Interviewer: A tryptophan juts from a helix of our target, a Bacteroidales shikimate kinase. How does the 64-residue minibinder meet it?

Target: MRRIIIIGYMGSGKTTVGHDLSLATGLPFYDLDWYIETRMRRKVKQIFDEDGEEGFRKIEHNMLHEVAEFENVIISCGGGTPCFFDNMDYINRQGETVYLKCTPEVLYKHLKMGKTVRPLLLNKTPDEVKSFIQTQLKERESYYKKAKHIIDVTLMDSREKIKTTVDAIRRELELE

Starting binder: MIYIYSNKIPNYKGEEEILYVIVNEFGDVLFKFLASDPIDEEFIKELREYFTEEEIEEILKEVR

In silico complex, binder last:
Amino acid sequence: MRRIIIIGYMGSGKTTVGHDLSLATGLPFYDLDWYIETRMRRKVKQIFDEDGEEGFRKIEHNMLHEVAEFENVIISCGGGTPCFFDNMDYINRQGETVYLKCTPEVLYKHLKMGKTVRPLLLNKTPDEVKSFIQTQLKERESYYKKAKHIIDVTLMDSREKIKTTVDAIRRELELE
Amino acid sequence: MIYIYSNKIPNYKGEEEILYVIVNEFGDVLFKFLASDPIDEEFIKELREYFTEEEIEEILKEVR
Repeated sequence: MRRIIIIGYMGSGKTTVGHDLSLATGLPFYDLDWYIETRMRRKVKQIFDEDGEEGFRKIEHNMLHEVAEFENVIISCGGGTPCFFDNMDYINRQGETVYLKCTPEVLYKHLKMGKTVRPLLLNKTPDEVKSFIQTQLKERESYYKKAKHIIDVTLMDSREKIKTTVDAIRRELELE
Repeated sequence: MIYIYSNKIPNYKGEEEILYVIVNEFGDVLFKFLASDPIDEEFIKELREYFTEEEIEEILKEVR
């Protein structure tokens, strides 16, 4: 039985890497935010607007406890998921945790490459965004570093570079 | 360039739903929808805010 749980800051490529790892291994992939939205029939933004962050984090905790009981799965968590309740300790008990570690520069570039303008990027210079990422990452790193496996992720600006990251995870976890 | 993939996720009743996810070449999610969502004029109008007509045709072929 394998349960692989991918964590990291937003822009680390958790969803892309998780899906490609799923294709390579045959293990089903679950993104926690997508799972929440489908199970609740509510968008994550809607949940935040209506129930606040505290309400979202309670829902997130409950849904994590559903999906992390599935056998033979790959799960990607939201960037904040490990930082609330005992979630980080829980996922370490439930499976093989993998932290996708990126520099603030790589995170910024990944976030900027998307078509959707992220609120983080609005009304900020590139240096202001990188500084915000660095500060928030510093606060969260103590949680992320508790992962059983840490993969240093370089800029993934091509399918080949994404495959490089996926292959590194497969070697680290001894997956075929 | 867009990539279209799907995930099987249980709904509230425990029934299997298919979630379609549209990403760019870097894995950023551009759009998501359920297979059970109606494909009507409003849905197509929403897709036009994000995609070219060629990309919309590709998306519709995947879900039909």

Designer: Every structure and effect on binding here is a computed best guess, not a measurement. That tryptophan, target W34, is surrounded by the binder's Y5, L19, V21, V29 and K32. Nearby, binder N7 hydrogen-bonds to the backbone of target F29.

Interviewer: Do the binder mutations I9V and N11R together hurt or help binding?

Designer: They are predicted to hurt. Binder I9 rests against target Y30, Y35 and T38, while N11 makes a backbone hydrogen bond to target R39. The mutant has no reliable placement, and neither mutation can be singled out. The starting design remains the current lead.

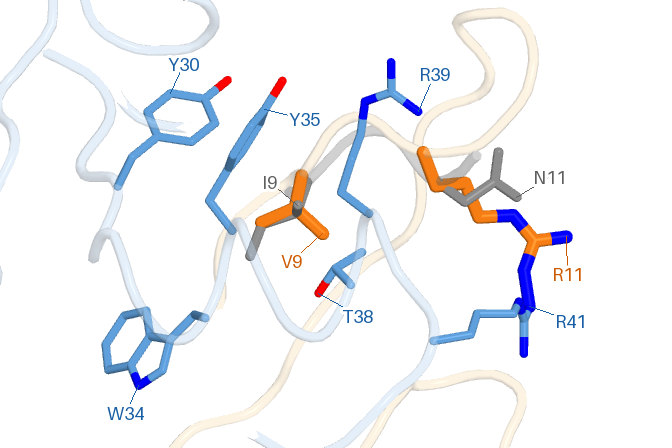
I9V and N11R near target Y30, Y35, T38 and R39, with old side chains gray, new ones orange and target residues blue. Each close-up shows one of several predicted models, with close polar atoms joined by dashes; the text follows the consensus of the predictions, so the two can differ.

Interviewer: Does E25P improve affinity?

Designer: No, predicted affinity drops. Binder E25, in a loop, only grazes target R159 and I162, so its contacts hardly explain why docking becomes uncertain. Proline may restrict the loop's shape.

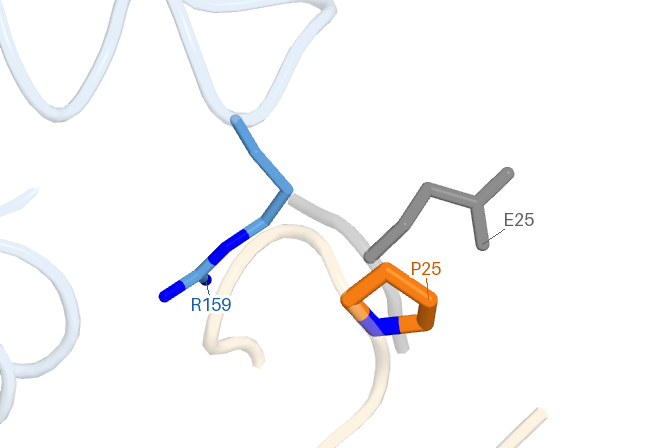
E25P beside target R159.

Interviewer: Is D28L worth synthesizing for tighter binding?

Designer: Probably not; modelled binding looks unchanged. This loop residue trades faint contact with target M113 and G114 for packing against H110. The binder shifts, its V29 moving from target W34 to T15 and its I9 leaving target Y30, so gains and losses may cancel.

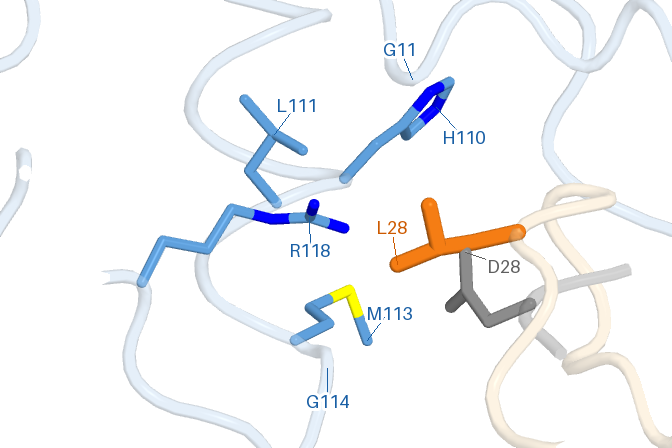
D28L near target H110, M113 and G114.

Interviewer: Which way does I9F with K32Y shift affinity?

Designer: Downward, by the prediction. Phenylalanine may crowd the space beside target Y30 and Y35, and tyrosine cannot keep binder K32's salt bridge to target E37. Either could explain why the mutant finds no convincing fit.

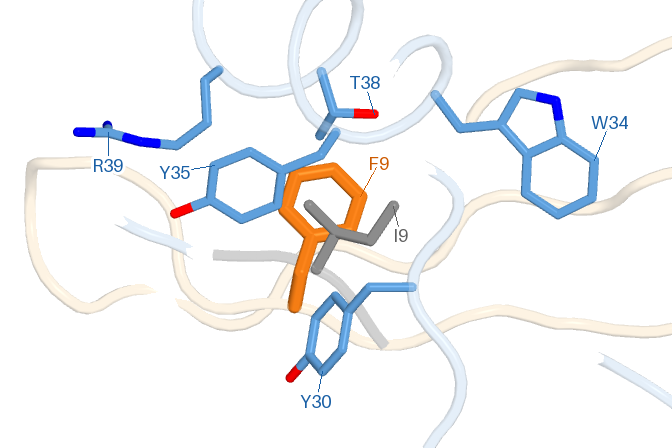
I9F laid onto the earlier design's pose, near target Y30, W34, Y35 and T38.

Interviewer: Is the Y5W mutant a weaker or stronger partner?

Designer: Far stronger, the prediction says, and it becomes the current lead. On the first strand, both the old and new rings lie against target H19 and W34. Since the partners are unchanged, I infer that the broader indole fills the space better.

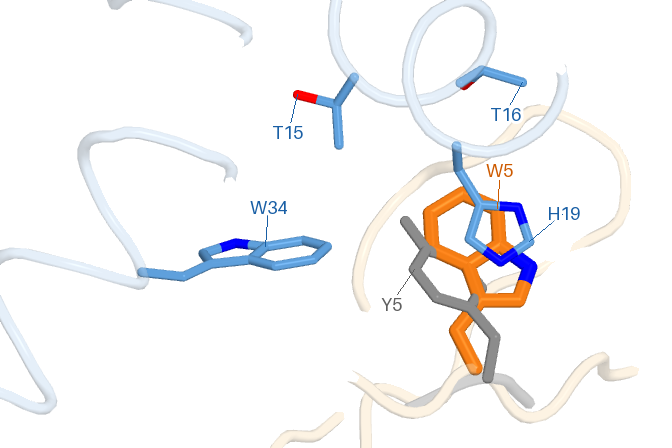
Y5W with target H19 and W34.

Interviewer: Say whether adding N11S hurts or helps.

Designer: Neither, as modelled, so N11 stays. Serine keeps the backbone hydrogen bond to target R39. Binder Y12 gains a backbone bond to target T38, and binder D37 a salt bridge to target R41, but the binder's N7 and P10 lose touch with target W34 and R39, respectively.

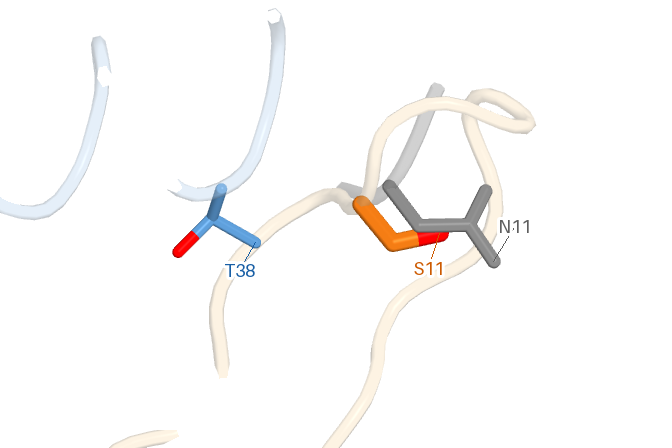
N11S beside target T38.

Interviewer: Does affinity improve with K32V?

Designer: No, it is expected to drop. Valine on the third strand still touches target W34, but has neither the reach nor the charge to pair with target E37. Binder W5 also loses contact with target W34, and new contacts elsewhere apparently fail to compensate.

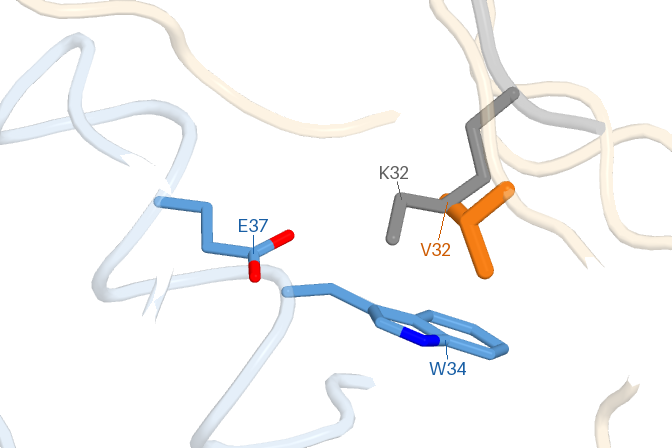
K32V with target W34 and E37.

Interviewer: If I want tighter binding, is W5H worth making?

Designer: No, it is predicted to bind far worse, with no dependable docking. Histidine is smaller and more polar than tryptophan, and probably cannot cover target H19 and W34 in the same way.

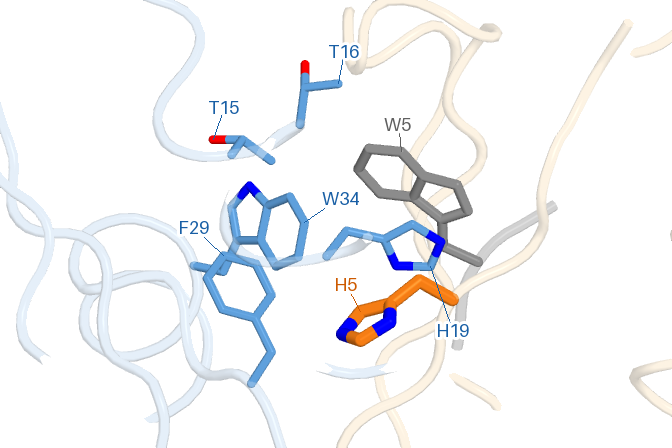
W5H near target H19, F29 and W34.

Interviewer: Predict the direction in which I9L moves affinity.

Designer: Upward; computed affinity rises, and L9 joins W5 in the current lead. Leucine meets the same target residues as isoleucine: Y30, W34, Y35 and T38. Branching farther from the backbone may suit this largely aromatic patch. Binder Y12 also gains a backbone-to-backbone hydrogen bond with target T38.

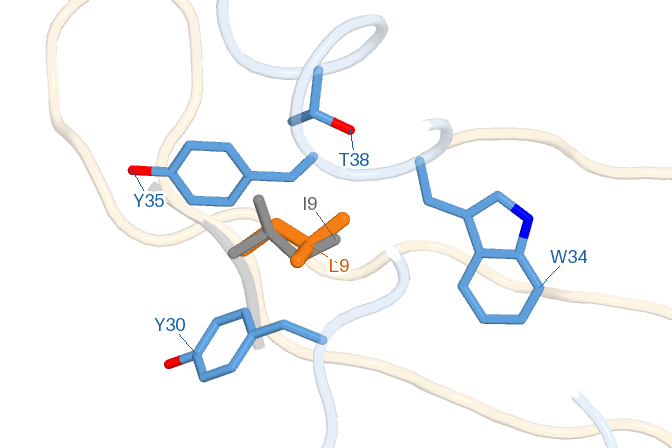
I9L among target Y30, W34, Y35 and T38.

Interviewer: Do W5Y and E25D make a weaker or stronger partner?

Designer: Weaker, it appears from the prediction. Tyrosine keeps target H19 and hydrogen-bonds to target D20 and R159, but loses W34. The shorter aspartate only brushes target S158 and R159, without the backbone hydrogen bond that binder E25 makes to the latter.

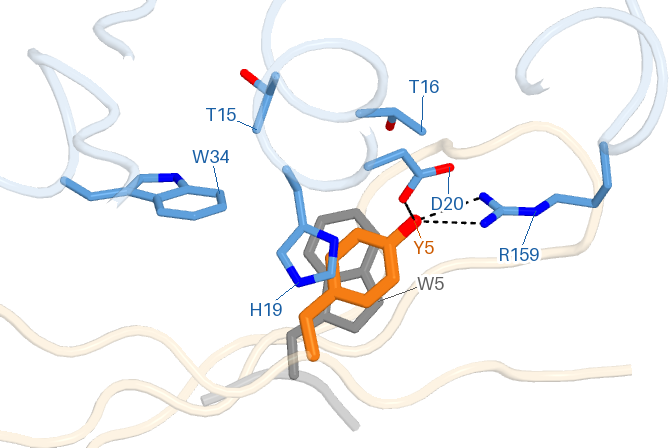
W5Y with target H19, D20, W34 and R159.

Interviewer: Does W5Y alone hurt or help?

Designer: It hurts predicted binding, even without E25D. Tyrosine again touches target H19 but not W34, while binder Y3 gains target R159 and binder F26 trades target S158 for M113. Tyrosine reaches both rings in the starting design and still trails tryptophan, so the extent of the packing probably matters too.

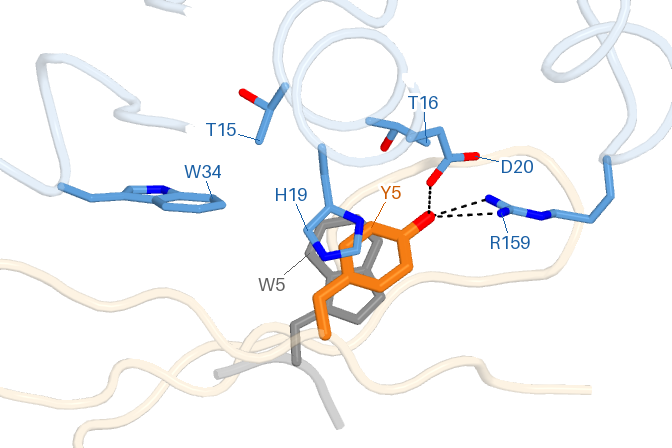
W5Y near target T16, H19 and W34.

Interviewer: Can you tell me whether Y12D with L34Y improves affinity?

Designer: Yes, predicted affinity improves, and both enter the current lead. In the loop, binder D12 stays against target R41, though the tyrosine's hydrogen bonds to target T38 and R41 are gone. On the third strand, binder L34 scarcely reaches target T38, whereas Y34 leans on it and adds a hydrogen bond. That contact may help, as may a negative charge near arginine, but the credit cannot be divided.

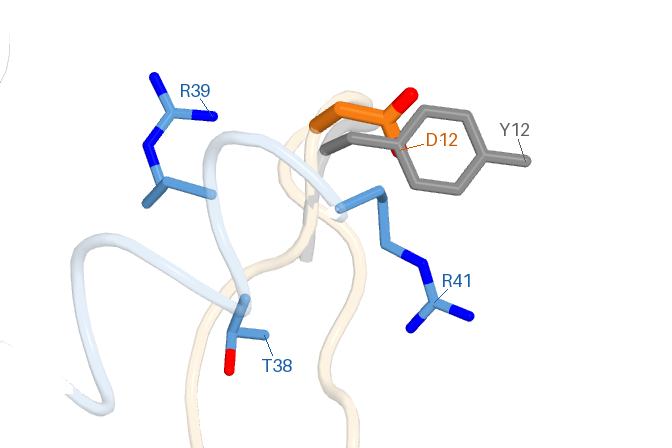
Y12D near target T38, R39 and R41.

Interviewer: Would F26Y be worth synthesizing for a tighter grip?

Designer: Probably not; computed binding is about the same. Binder F26, in a loop, sits against target D157 and S158, while tyrosine merely skims them, along with T16 and I162. That packing seems to contribute little.

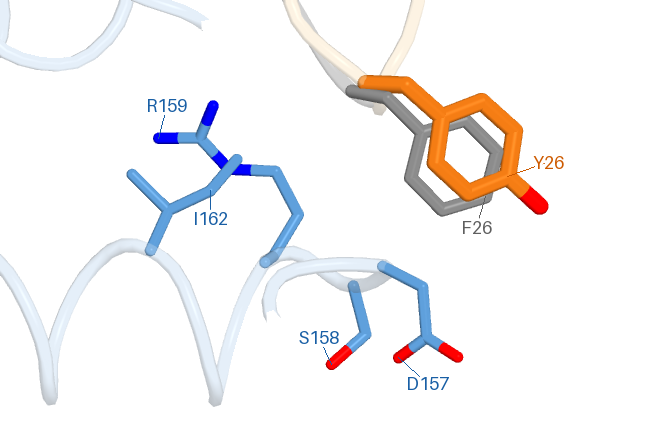
F26Y near target D157, S158 and I162.

Interviewer: Where do N11Y and D12E send affinity?

Designer: Downward, as modelled. Both new residues engage target R41, Y11 through packing and a hydrogen bond, E12 through a salt bridge. However, target R39 loses its backbone hydrogen bond with binder N11 and its contact with binder P10. Those losses may outweigh the gains, though neither mutation is isolated.

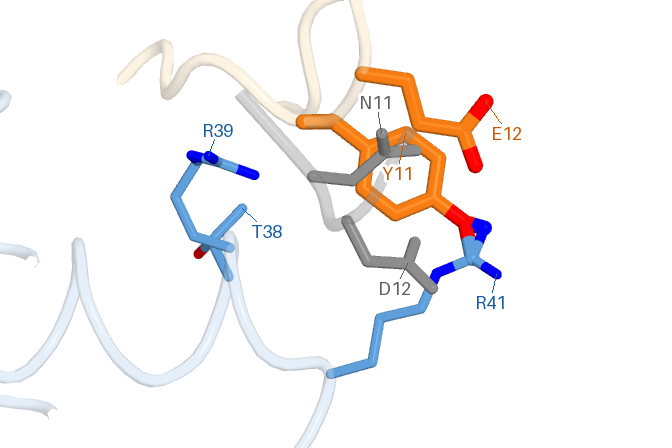
N11Y and D12E with target T38, R39 and R41.

Interviewer: Is the F26E mutant weaker or stronger?

Designer: Apparently neither, in the prediction. Glutamate gives up the ring's contacts with target D157 and S158 and just grazes I162, again suggesting a tolerant position.

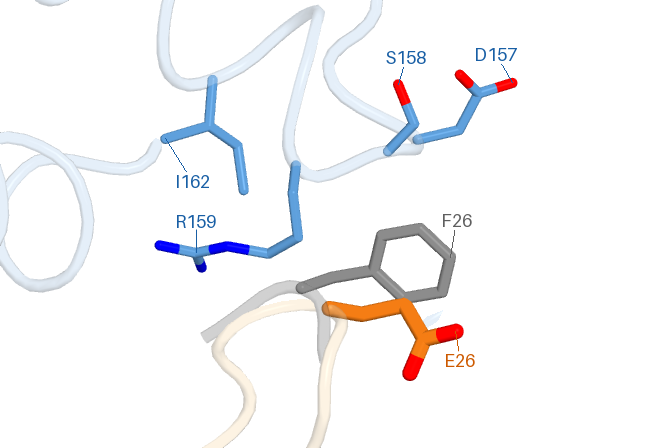
F26E near target D157, S158 and I162.

Interviewer: Does pairing E25Y with F26Y hurt or help?

Designer: Neither is expected, so the current lead stands. Binder Y25 keeps the backbone hydrogen bond to target R159 and adds packing there and at S158. Binder Y26 meets target M113 and D157, and binder D28 gains target G114. The extra contact brings no evident benefit.

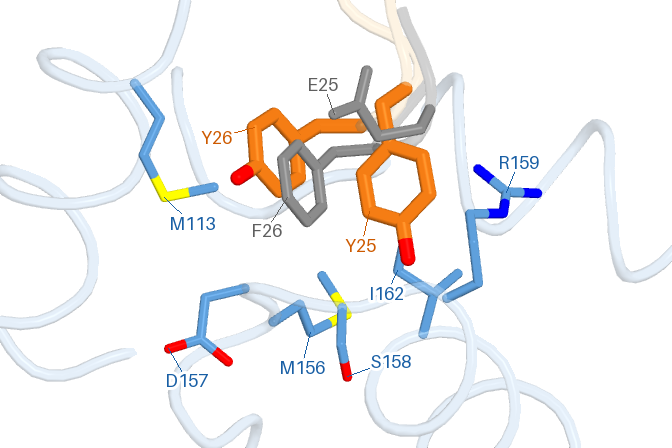
E25Y and F26Y with target M113, D157, S158 and R159.

Interviewer: Do W5S and K32W improve affinity?

Designer: No, predicted affinity drops sharply, and the binder cannot be placed with confidence. Serine removes the ring against target H19 and W34, while tryptophan removes the charge facing target E37. Both plausibly contribute.

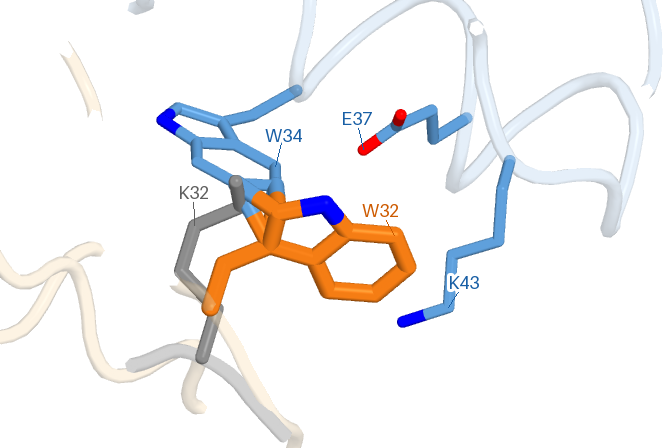
K32W near target W34, E37 and K43.

Interviewer: Is G27H with K32I worth making to tighten binding?

Designer: No, it is expected to bind far worse, with no trustworthy arrangement. Binder G27 makes a backbone hydrogen bond to target T16, and a side chain might strain that loop. Isoleucine cannot replace lysine's salt bridge to target E37. Their separate costs are unknown.

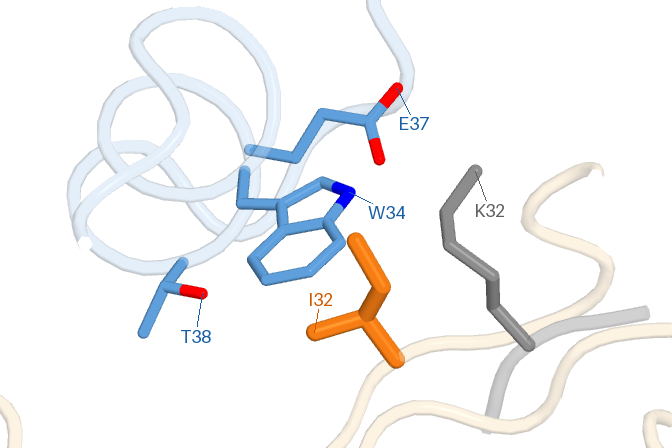
K32I near target W34, E37 and T38.

Interviewer: Which design comes out best overall?

Designer: The one carrying Y5W, I9L, Y12D and L34Y. It has a confidently modelled interface and is predicted to bind far better than the start.

Its sequence: MIYIWSNKLPNDKGEEEILYVIVNEFGDVLFKFYASDPIDEEFIKELREYFTEEEIEEILKEVR

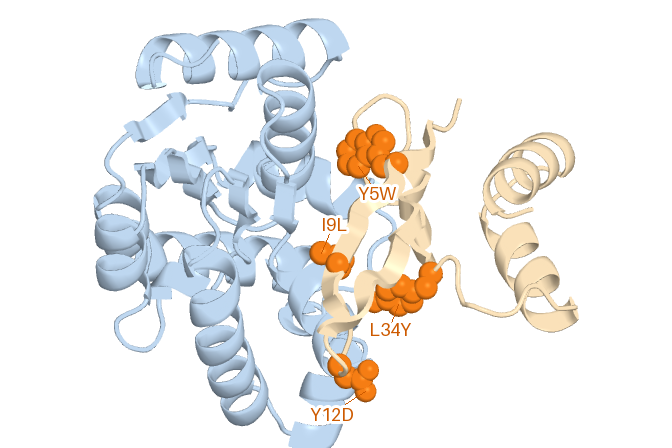
The whole final complex, with the target pale blue, the binder pale orange and side chains that differ from the start as orange spheres.

Interviewer: What does this target want from a binder?

Designer: The predictions favor close packing around target W34. That means tryptophan at binder position 5, spanning target H19 and W34, and leucine at 9, against target Y30, W34, Y35 and T38. They favor lysine at 32, whose hydrocarbon stem can lie along target W34 while its charge pairs with E37. Binder N7, L19 and V21 complete that surface, though no mutant tests them.

They also favor binder D12 and Y34 as a pair, facing target R41 and T38, and seemingly the backbone hydrogen bond from position 11 to target R39. The substitutions at binder positions 26 and 28 make little difference. What the predictions discourage is a smaller side chain at 5, an uncharged one at 32, or proline at 25.